Engineer: The target is an AsnC/Lrp family transcription regulator's ligand binding domain, with this sequence: MRRVTRNSAVTAFVLITVPANNSGNVVNTLMDEYSEFVTEAAAVYGEADVIAKVELPSIDQLHRLVMDKIQNIPHVRVTRTFIIVPRHHQIR

The starting nanobody is: QVKLQESGGGLVQPGGSLRLSCASSVPVSSFFIIGWYRQAPGKQRELVAGIYRRGSTEYADSVKGRFTISRDDAKNTVFLQMNSLTTEDTAVYYCNADLLYGGIASTYWGQGTQVTVSS

In silico complex, binder last:
Amino acid sequence: MRRVTRNSAVTAFVLITVPANNSGNVVNTLMDEYSEFVTEAAAVYGEADVIAKVELPSIDQLHRLVMDKIQNIPHVRVTRTFIIVPRHHQIR
Amino acid sequence: QVKLQESGGGLVQPGGSLRLSCASSVPVSSFFIIGWYRQAPGKQRELVAGIYRRGSTEYADSVKGRFTISRDDAKNTVFLQMNSLTTEDTAVYYCNADLLYGGIASTYWGQGTQVTVSS
């Protein structure tokens, strides 16, 4: 068994649909209760109501975060996850 | 050069308890998560328990209420208290940690310690 493995961290945007007047509460929950994973969250206009940026060591952890935690936040209806391609991720 | 070393495994009767330790060569508070996986013969390795940098914990459903993970930052050690053991808990237990730094996830494993629950 290998003692050490190194990979790109998994970064993703999670788009969240919620009922009217619930975006602020969902943003607060993401930032207050899931700060281990969530680096940024905002209420937005457009195709979704909240967008969160998350960073985790693995795809398996991302799947569990979305399925077991984010989707169970009160008022969350639909989530759509966009995994960032590490080679094409630029940060200034 | 990160090294994880397990101790505390052994033979125990059903219903008994064991406490596993994982000593780290670097501060345990620096890991995104540190904890324990186990692998029984013929089975895939599975997560048992983990503790995140900010102190929140995660447990496999099969061990909830019986196992407790804790962290002692001063000793650079993570503990797994295992109570109410059954033969289904027999496995090699591995300390495991993920470090997130600079966009890279580094995963570290210990050598493993055998836990055997038998009459």

How does it sit?

Analyst: Every pose and outcome here comes from structure prediction, without experimental confirmation. Numbering is sequential along each chain. The binder's CDR3 and adjoining Trp109 run along the target's N-terminal strand, making backbone hydrogen bonds to Arg3, Thr5, Asn7 and Ala9. Binder Phe32 and Leu100 rest against target Pro57. CDR2 meets the target's loop around Glu36, and binder Glu58 forms a salt bridge with target Arg64.

Engineer: Mutations go into the parent, the best design so far. What about serine 56 to histidine, aspartate 98 to glutamate and isoleucine 104 to phenylalanine?

Analyst: By the model, that variant is far less likely to bind, and it has no reliable pose. Asp98 hydrogen bonds to target Gln61, which a longer side chain might overshoot, but any of the three could be responsible.

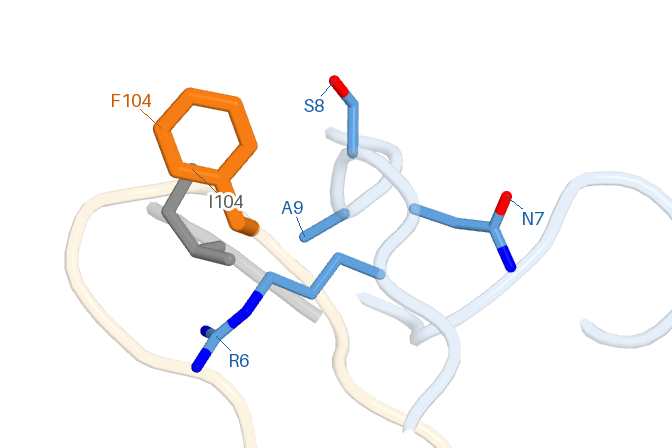
Isoleucine 104 to phenylalanine beside target Arg6, Asn7, Ser8 and Ala9, with the old side chain gray, the new orange and the target blue. Dashes in these pictures mark polar contacts in a single prediction; the text follows the consensus of the predictions, so the two can differ.

Engineer: And glycine 103 to methionine alone?

Analyst: Predicted binding becomes far less likely, and the pose is uncertain. Gly103 makes a backbone hydrogen bond with target Ala9. Glycine takes little room and allows unusual backbone angles, either of which may matter here.

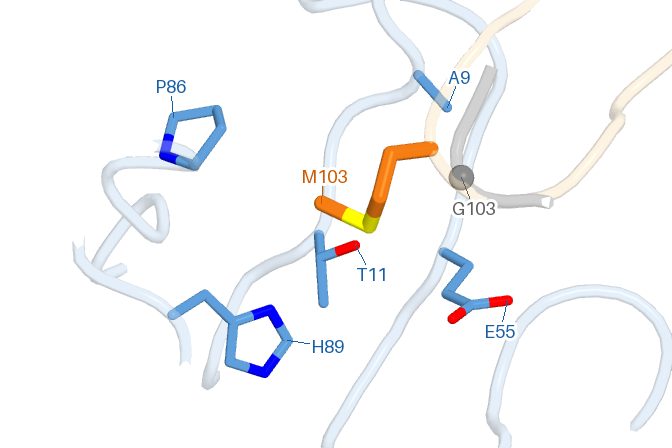
Glycine 103 to methionine near target Ala9, Thr11 and Glu55.

Engineer: Tyrosine 101 to alanine with serine 106 to glutamate?

Analyst: The model rates it less likely to bind. Position 101 has no consistent target contact either way. Ser106 only grazes the target, while Glu106 gains a salt bridge with target Arg6, so the contacts don't explain the decline.

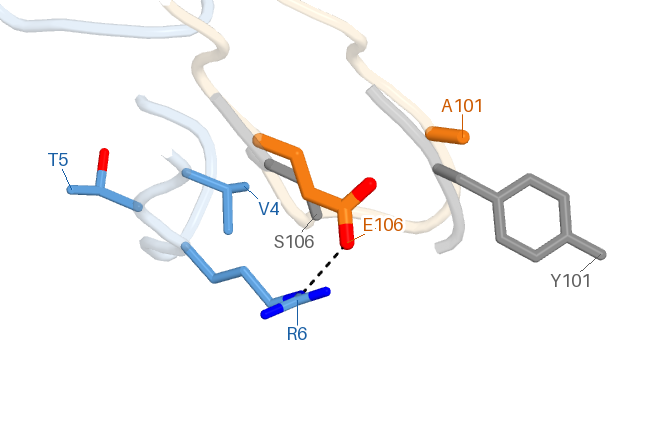
Serine 106 to glutamate and tyrosine 101 to alanine, with target Val4, Thr5 and Arg6.

Engineer: What does arginine 53 to aspartate do?

Analyst: It makes binding far less likely in the model, with no dependable pose. Arg53 only brushes target Glu36, but reversing its charge probably sets up repulsion with that acid.

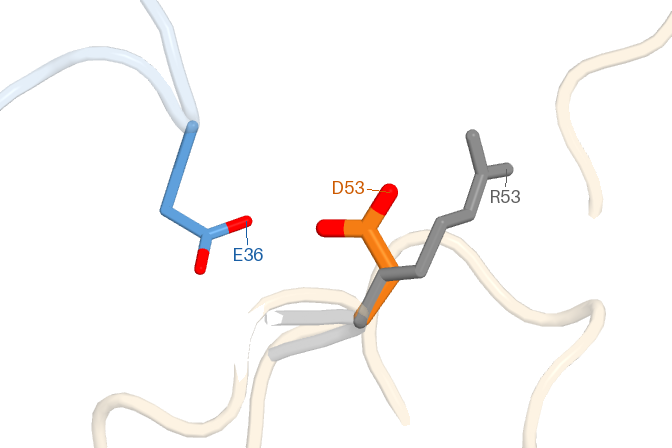
Arginine 53 to aspartate near target Glu36, overlaid on the parent's pose.

Engineer: Phenylalanine 32 to leucine, glutamate 58 to tryptophan and leucine 100 to phenylalanine?

Analyst: Together they are far less likely to bind, by the model, which cannot place the variant confidently. They alter both side chains flanking target Pro57 and remove the salt bridge to target Arg64, so the causes can't be separated.

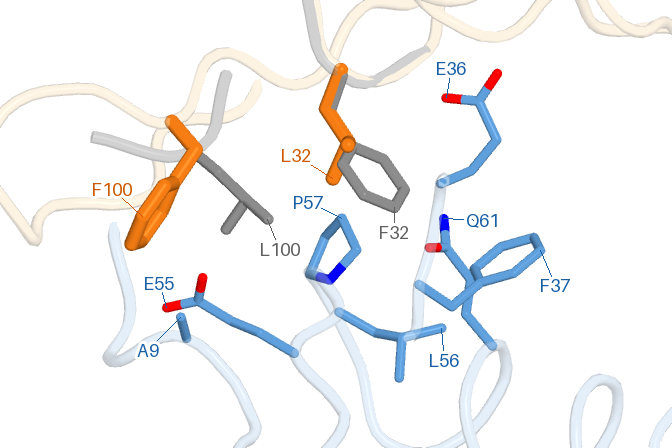
Leucine 100 to phenylalanine and phenylalanine 32 to leucine around target Phe37, Leu56 and Pro57, overlaid on the parent's pose.

Engineer: How about glutamate 58 to tyrosine with isoleucine 104 to leucine?

Analyst: The predicted chance of binding falls sharply, and no clear pose emerges. Ile104 only skims the target's strand, whereas Glu58 pairs with target Arg64. An aromatic ring may fit poorly at 58, though that change isn't isolated.

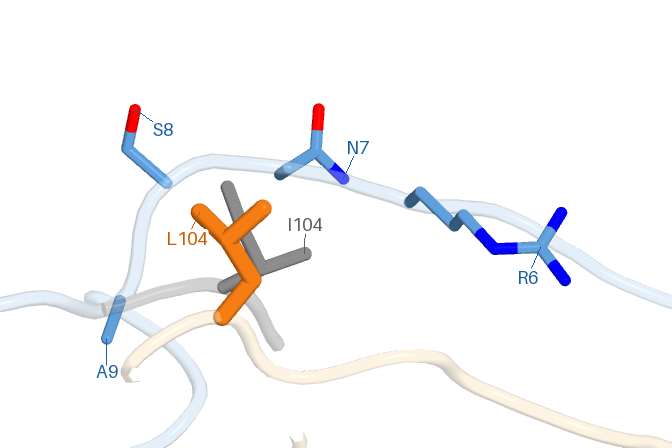
Isoleucine 104 to leucine along target Arg6 to Ala9, overlaid on the parent's pose.

Engineer: Arginine 54 to glycine, serine 106 to threonine and tyrosine 108 to arginine?

Analyst: This variant is much less likely to bind, by the model, and lacks a settled pose. Arg54 hydrogen bonds to target Ser35 and lies against Glu36, while Tyr108 covers target Val4. Losing either side chain could matter.

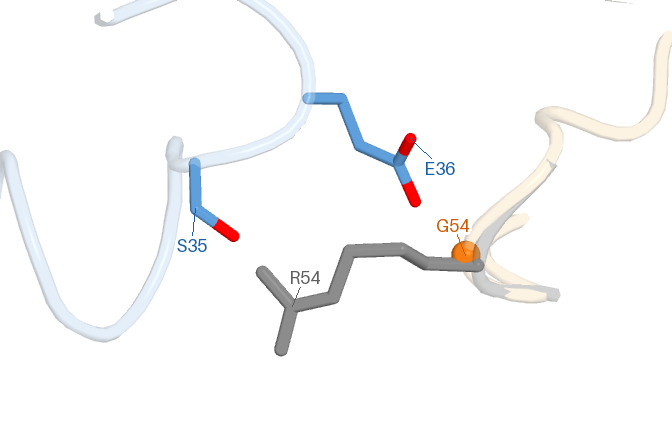
Arginine 54 to glycine by target Ser35 and Glu36, overlaid on the parent's pose.

Engineer: Arginine 53 to lysine, arginine 54 to lysine and serine 56 to leucine?

Analyst: By the model it is more likely to bind, and it becomes the parent. The lysines keep the arginines' charge and contacts. Where Ser56 grazed target Glu36, binder Leu56 nestles against target Tyr34, Phe37 and Lys69. Binder Gly55 also gains a backbone hydrogen bond to target Glu36, and binder Leu47 reaches target Arg64. Covering the aromatic patch plausibly helps, though all three mutations share the credit.

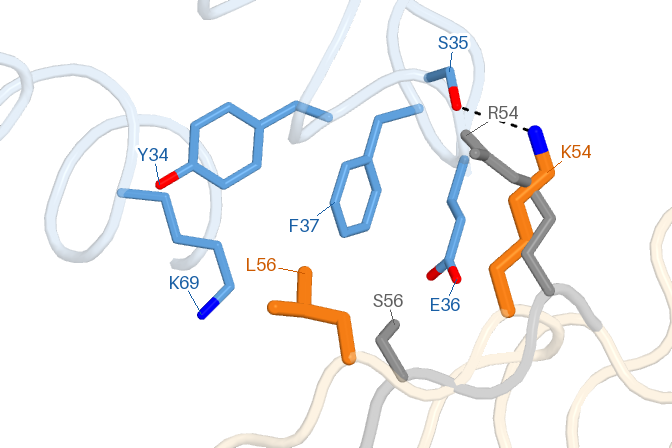
Arginine 54 to lysine and serine 56 to leucine, with target Tyr34, Ser35, Glu36, Phe37 and Lys69.

Engineer: Aspartate 98 to glutamine, isoleucine 104 to glutamate and alanine 105 to valine?

Analyst: Binding is more likely in the model, so all three carry forward. Val105 keeps alanine's backbone bond to target Asn7 and contact with Pro57, and adds packing against Asn7 and Ala9, perhaps filling spare room. Gln98 stays on target Pro57 but lacks the hydrogen bond to Gln61 in this prediction. Glu104 hardly meets the target. Elsewhere, binder Lys53 and Thr57 gain backbone bonds to target Glu36 and Lys69, respectively.

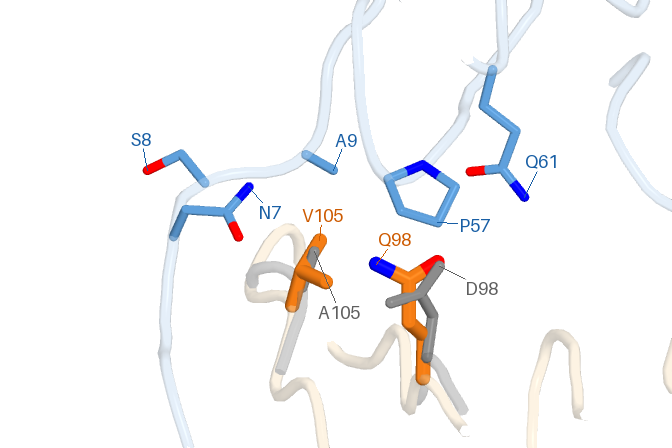
Alanine 105 to valine and aspartate 98 to glutamine, with target Asn7, Ala9, Pro57 and Gln61.

Engineer: Tyrosine 52 to glutamine with leucine 100 to isoleucine?

Analyst: The model finds binding far less likely and offers no trustworthy pose. Tyr52 spans target Glu36, Gln61 and Leu65, and Leu100 sits among target Ala9, Glu55, Leu56 and Pro57. Removing the ring or moving leucine's branch could spoil the fit.

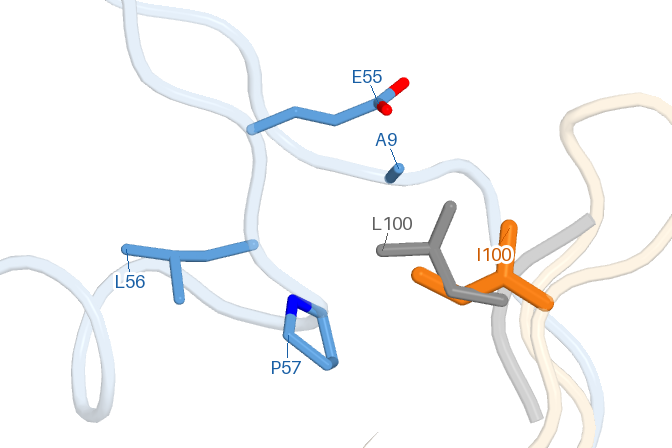
Leucine 100 to isoleucine among target Ala9, Glu55, Leu56 and Pro57, overlaid on the parent's pose.

Engineer: Serine 106 to valine by itself?

Analyst: That is more likely to bind, by the model, and is the new parent. Serine's hydrogen bond to target Arg6 gives way to packing against that residue. Valine favors strand geometry and can lie along arginine's hydrocarbon stem, and either could explain the gain.

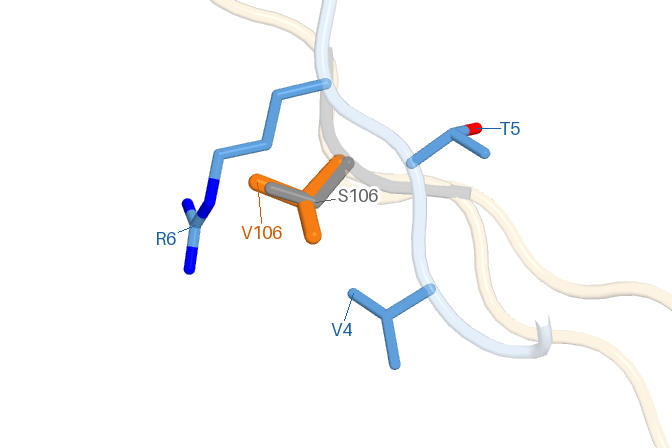
Serine 106 to valine beside target Val4, Thr5 and Arg6.

Engineer: Leucine 56 to phenylalanine and threonine 107 to serine?

Analyst: Predicted binding is far less likely. Ser107 keeps the backbone bond to target Thr5. Phe56 still meets target Tyr34, Phe37 and Lys69 but loses Glu36. Binder Tyr52 shifts, Gly55 loses its bond to target Glu36, and Glu58 loses its salt bridge. The ring may be displacing CDR2, although serine's weaker strand preference could contribute.

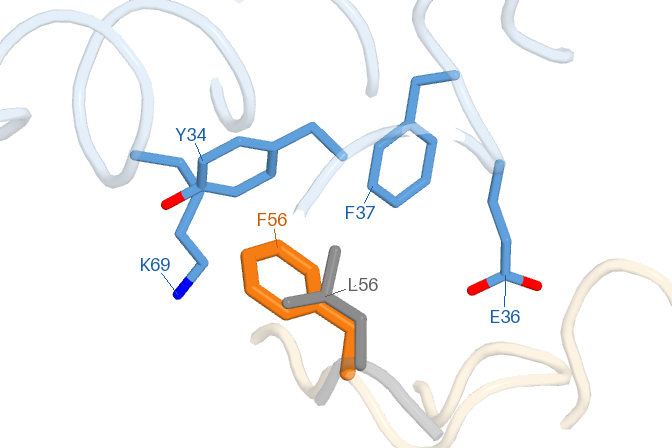
Leucine 56 to phenylalanine among target Tyr34, Glu36, Phe37 and Lys69.

Engineer: Glutamate 58 to leucine with glycine 102 to aspartate?

Analyst: The model makes this variant more likely to bind, and it takes over as parent. Leu58 trades the salt bridge for packing against target Arg64 and Leu65, suggesting that a compact nonpolar side chain suits this helix. Binder Lys64 gains a salt bridge with target Asp68, while binder Leu47 loses its contact. Position 102 has no lasting target contact either way, but could affect the loop's shape.

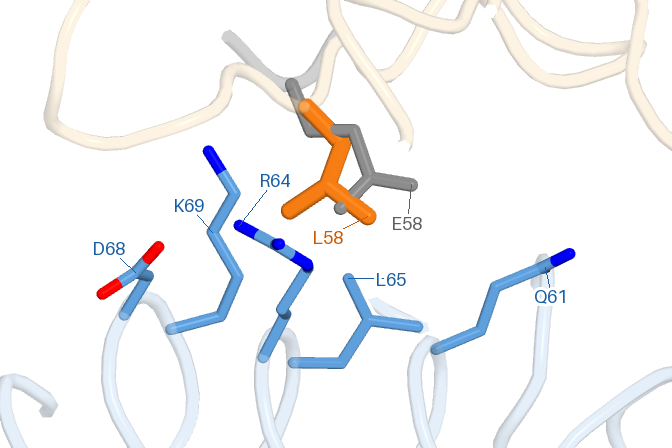
Glutamate 58 to leucine near target Gln61, Arg64, Leu65 and Asp68.

Engineer: Isoleucine 33 to leucine, glycine 55 to tyrosine and glycine 103 to glutamine?

Analyst: By the model, binding is far less likely, with the pose unresolved. Ile33 only grazes target Gln61, but Gly55 and Gly103 make backbone bonds to target Glu36 and Ala9, respectively. The result fits the earlier intolerance of methionine at 103, without isolating that position.

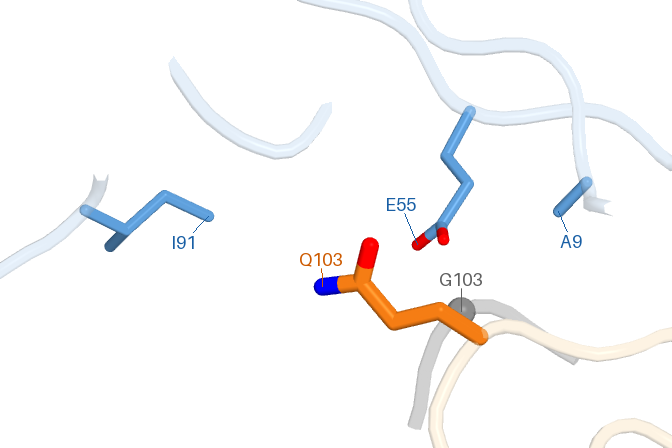
Glycine 103 to glutamine near target Ala9, Glu55 and Ile91.

Engineer: Lysine 54 to glycine with valine 106 to glutamate?

Analyst: That pair is less likely to bind, by the model. Gly54 keeps the backbone bond to target Glu36 but loses lysine's packing there and the hydrogen bond to Ser35. Binder Tyr52 and Leu58 also slip off target Leu65. Glu106 again forms a salt bridge with target Arg6, and again the variant ranks below its parent.

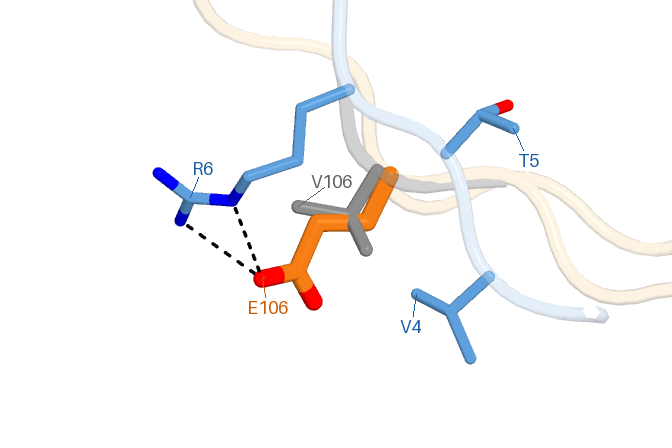
Valine 106 to glutamate beside target Val4, Thr5 and Arg6.

Engineer: Leucine 56 to serine and valine 105 to alanine?

Analyst: The modelled likelihood of binding drops steeply, and no firm pose remains. Both restore smaller starting residues, presumably uncovering target Tyr34 and Phe37 at one site and Asn7 and Ala9 at the other.

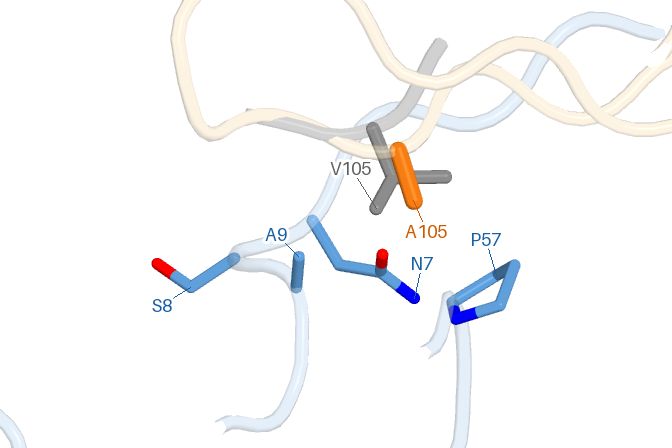
Valine 105 to alanine with target Asn7, Ser8, Ala9 and Pro57.

Engineer: Threonine 57 to glutamate, glutamine 98 to phenylalanine and glutamate 104 to glutamine?

Analyst: It is far less likely to bind, according to the model. Binder Glu57 retains the backbone bond to target Lys69, and position 104 remains peripheral. Phe98 still touches target Pro57 but cannot make the hydrogen bond to Gln61 that Gln98 shows in this parent. That may contribute, but the contacts hardly explain so large a drop.

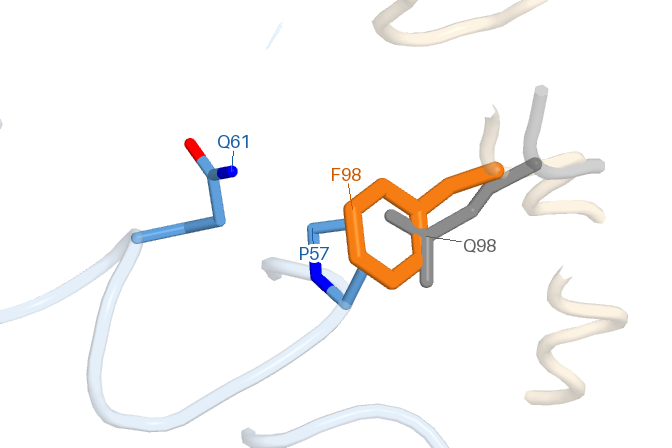
Glutamine 98 to phenylalanine beside target Pro57 and Gln61.

Engineer: Tyrosine 59 to glutamate, glutamine 98 to valine and valine 105 to isoleucine?

Analyst: The model judges binding much less likely and finds no convincing pose. Tyr59 lightly touches target Arg64 and Asp68, so glutamate would put an acid near that aspartate. Val98 has no polar side chain for target Gln61, and Ile105 may overfill valine's space. Any could contribute.

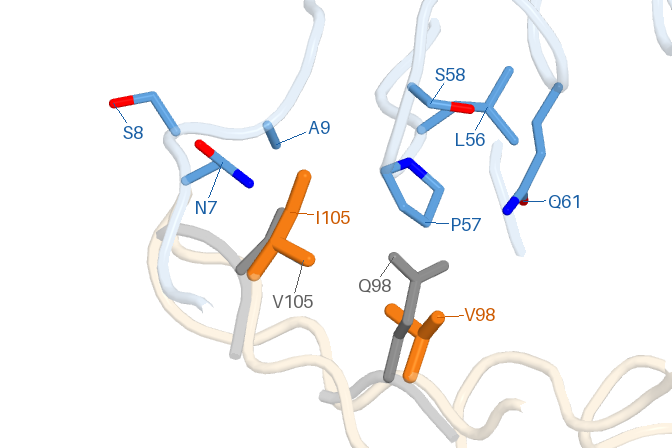
Valine 105 to isoleucine and glutamine 98 to valine, with target Asn7, Ala9, Pro57 and Gln61.

Engineer: Phenylalanine 32 to glutamine with leucine 100 to phenylalanine?

Analyst: This is less likely to bind, by the model. Gln32 exchanges packing on target Leu56 and Pro57 for a hydrogen bond to Glu36's backbone. Phe100 loses target Glu55, and binder Gly103 loses its bond to target Ala9. The original pair seems to fit this surface better.

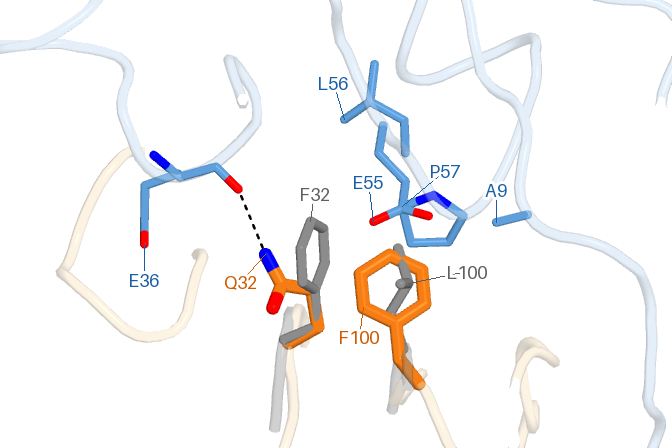
Leucine 100 to phenylalanine and phenylalanine 32 to glutamine, with target Ala9, Glu36, Glu55, Leu56 and Pro57.

Engineer: Which design ranks highest overall?

Analyst: The parent carrying Lys53, Lys54, Leu56, Leu58, Gln98, Asp102, Glu104, Val105 and Val106. By the model, it is far more likely to bind than the start, and its interface is confidently predicted. Its sequence is: QVKLQESGGGLVQPGGSLRLSCASSVPVSSFFIIGWYRQAPGKQRELVAGIYKKGLTLYADSVKGRFTISRDDAKNTVFLQMNSLTTEDTAVYYCNAQLLYDGEVVTYWGQGTQVTVSS

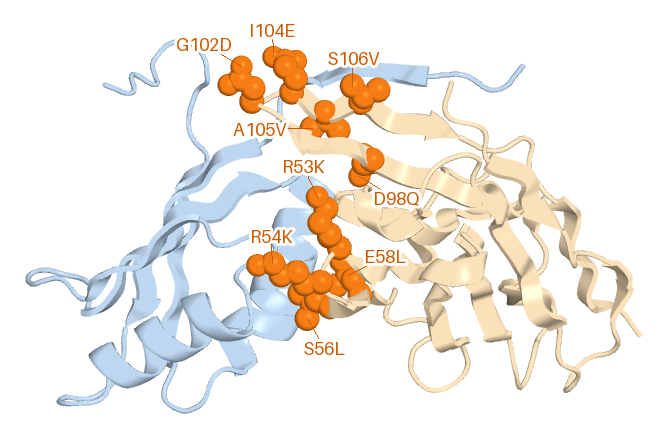
The final complex, with the target pale blue, the binder pale orange and side chains that differ from the start as orange spheres.

Engineer: What does this target want from a binder?

Analyst: The predictions favor backbone pairing along the target's N-terminal strand, with glycine at binder position 103 and valines at 105 and 106. Around target Pro57, they favor binder Phe32 and Leu100, plus a polar residue at 98 facing target Gln61. In CDR2, they favor Tyr52 and Gly55, positive side chains at 53 and 54 near target Glu36, leucine at 56 against target Tyr34 and Phe37, and leucine at 58 against target Arg64 and Leu65.

The clearest things to avoid are bulk at binder position 103 and an acid at 53. Aromatics at 56, 58, 98 and 100 also fare poorly, though only ever alongside other mutations. A salt bridge is no guarantee either: beside target Arg6 and Arg64, the favored design uses compact nonpolar side chains at 106 and 58.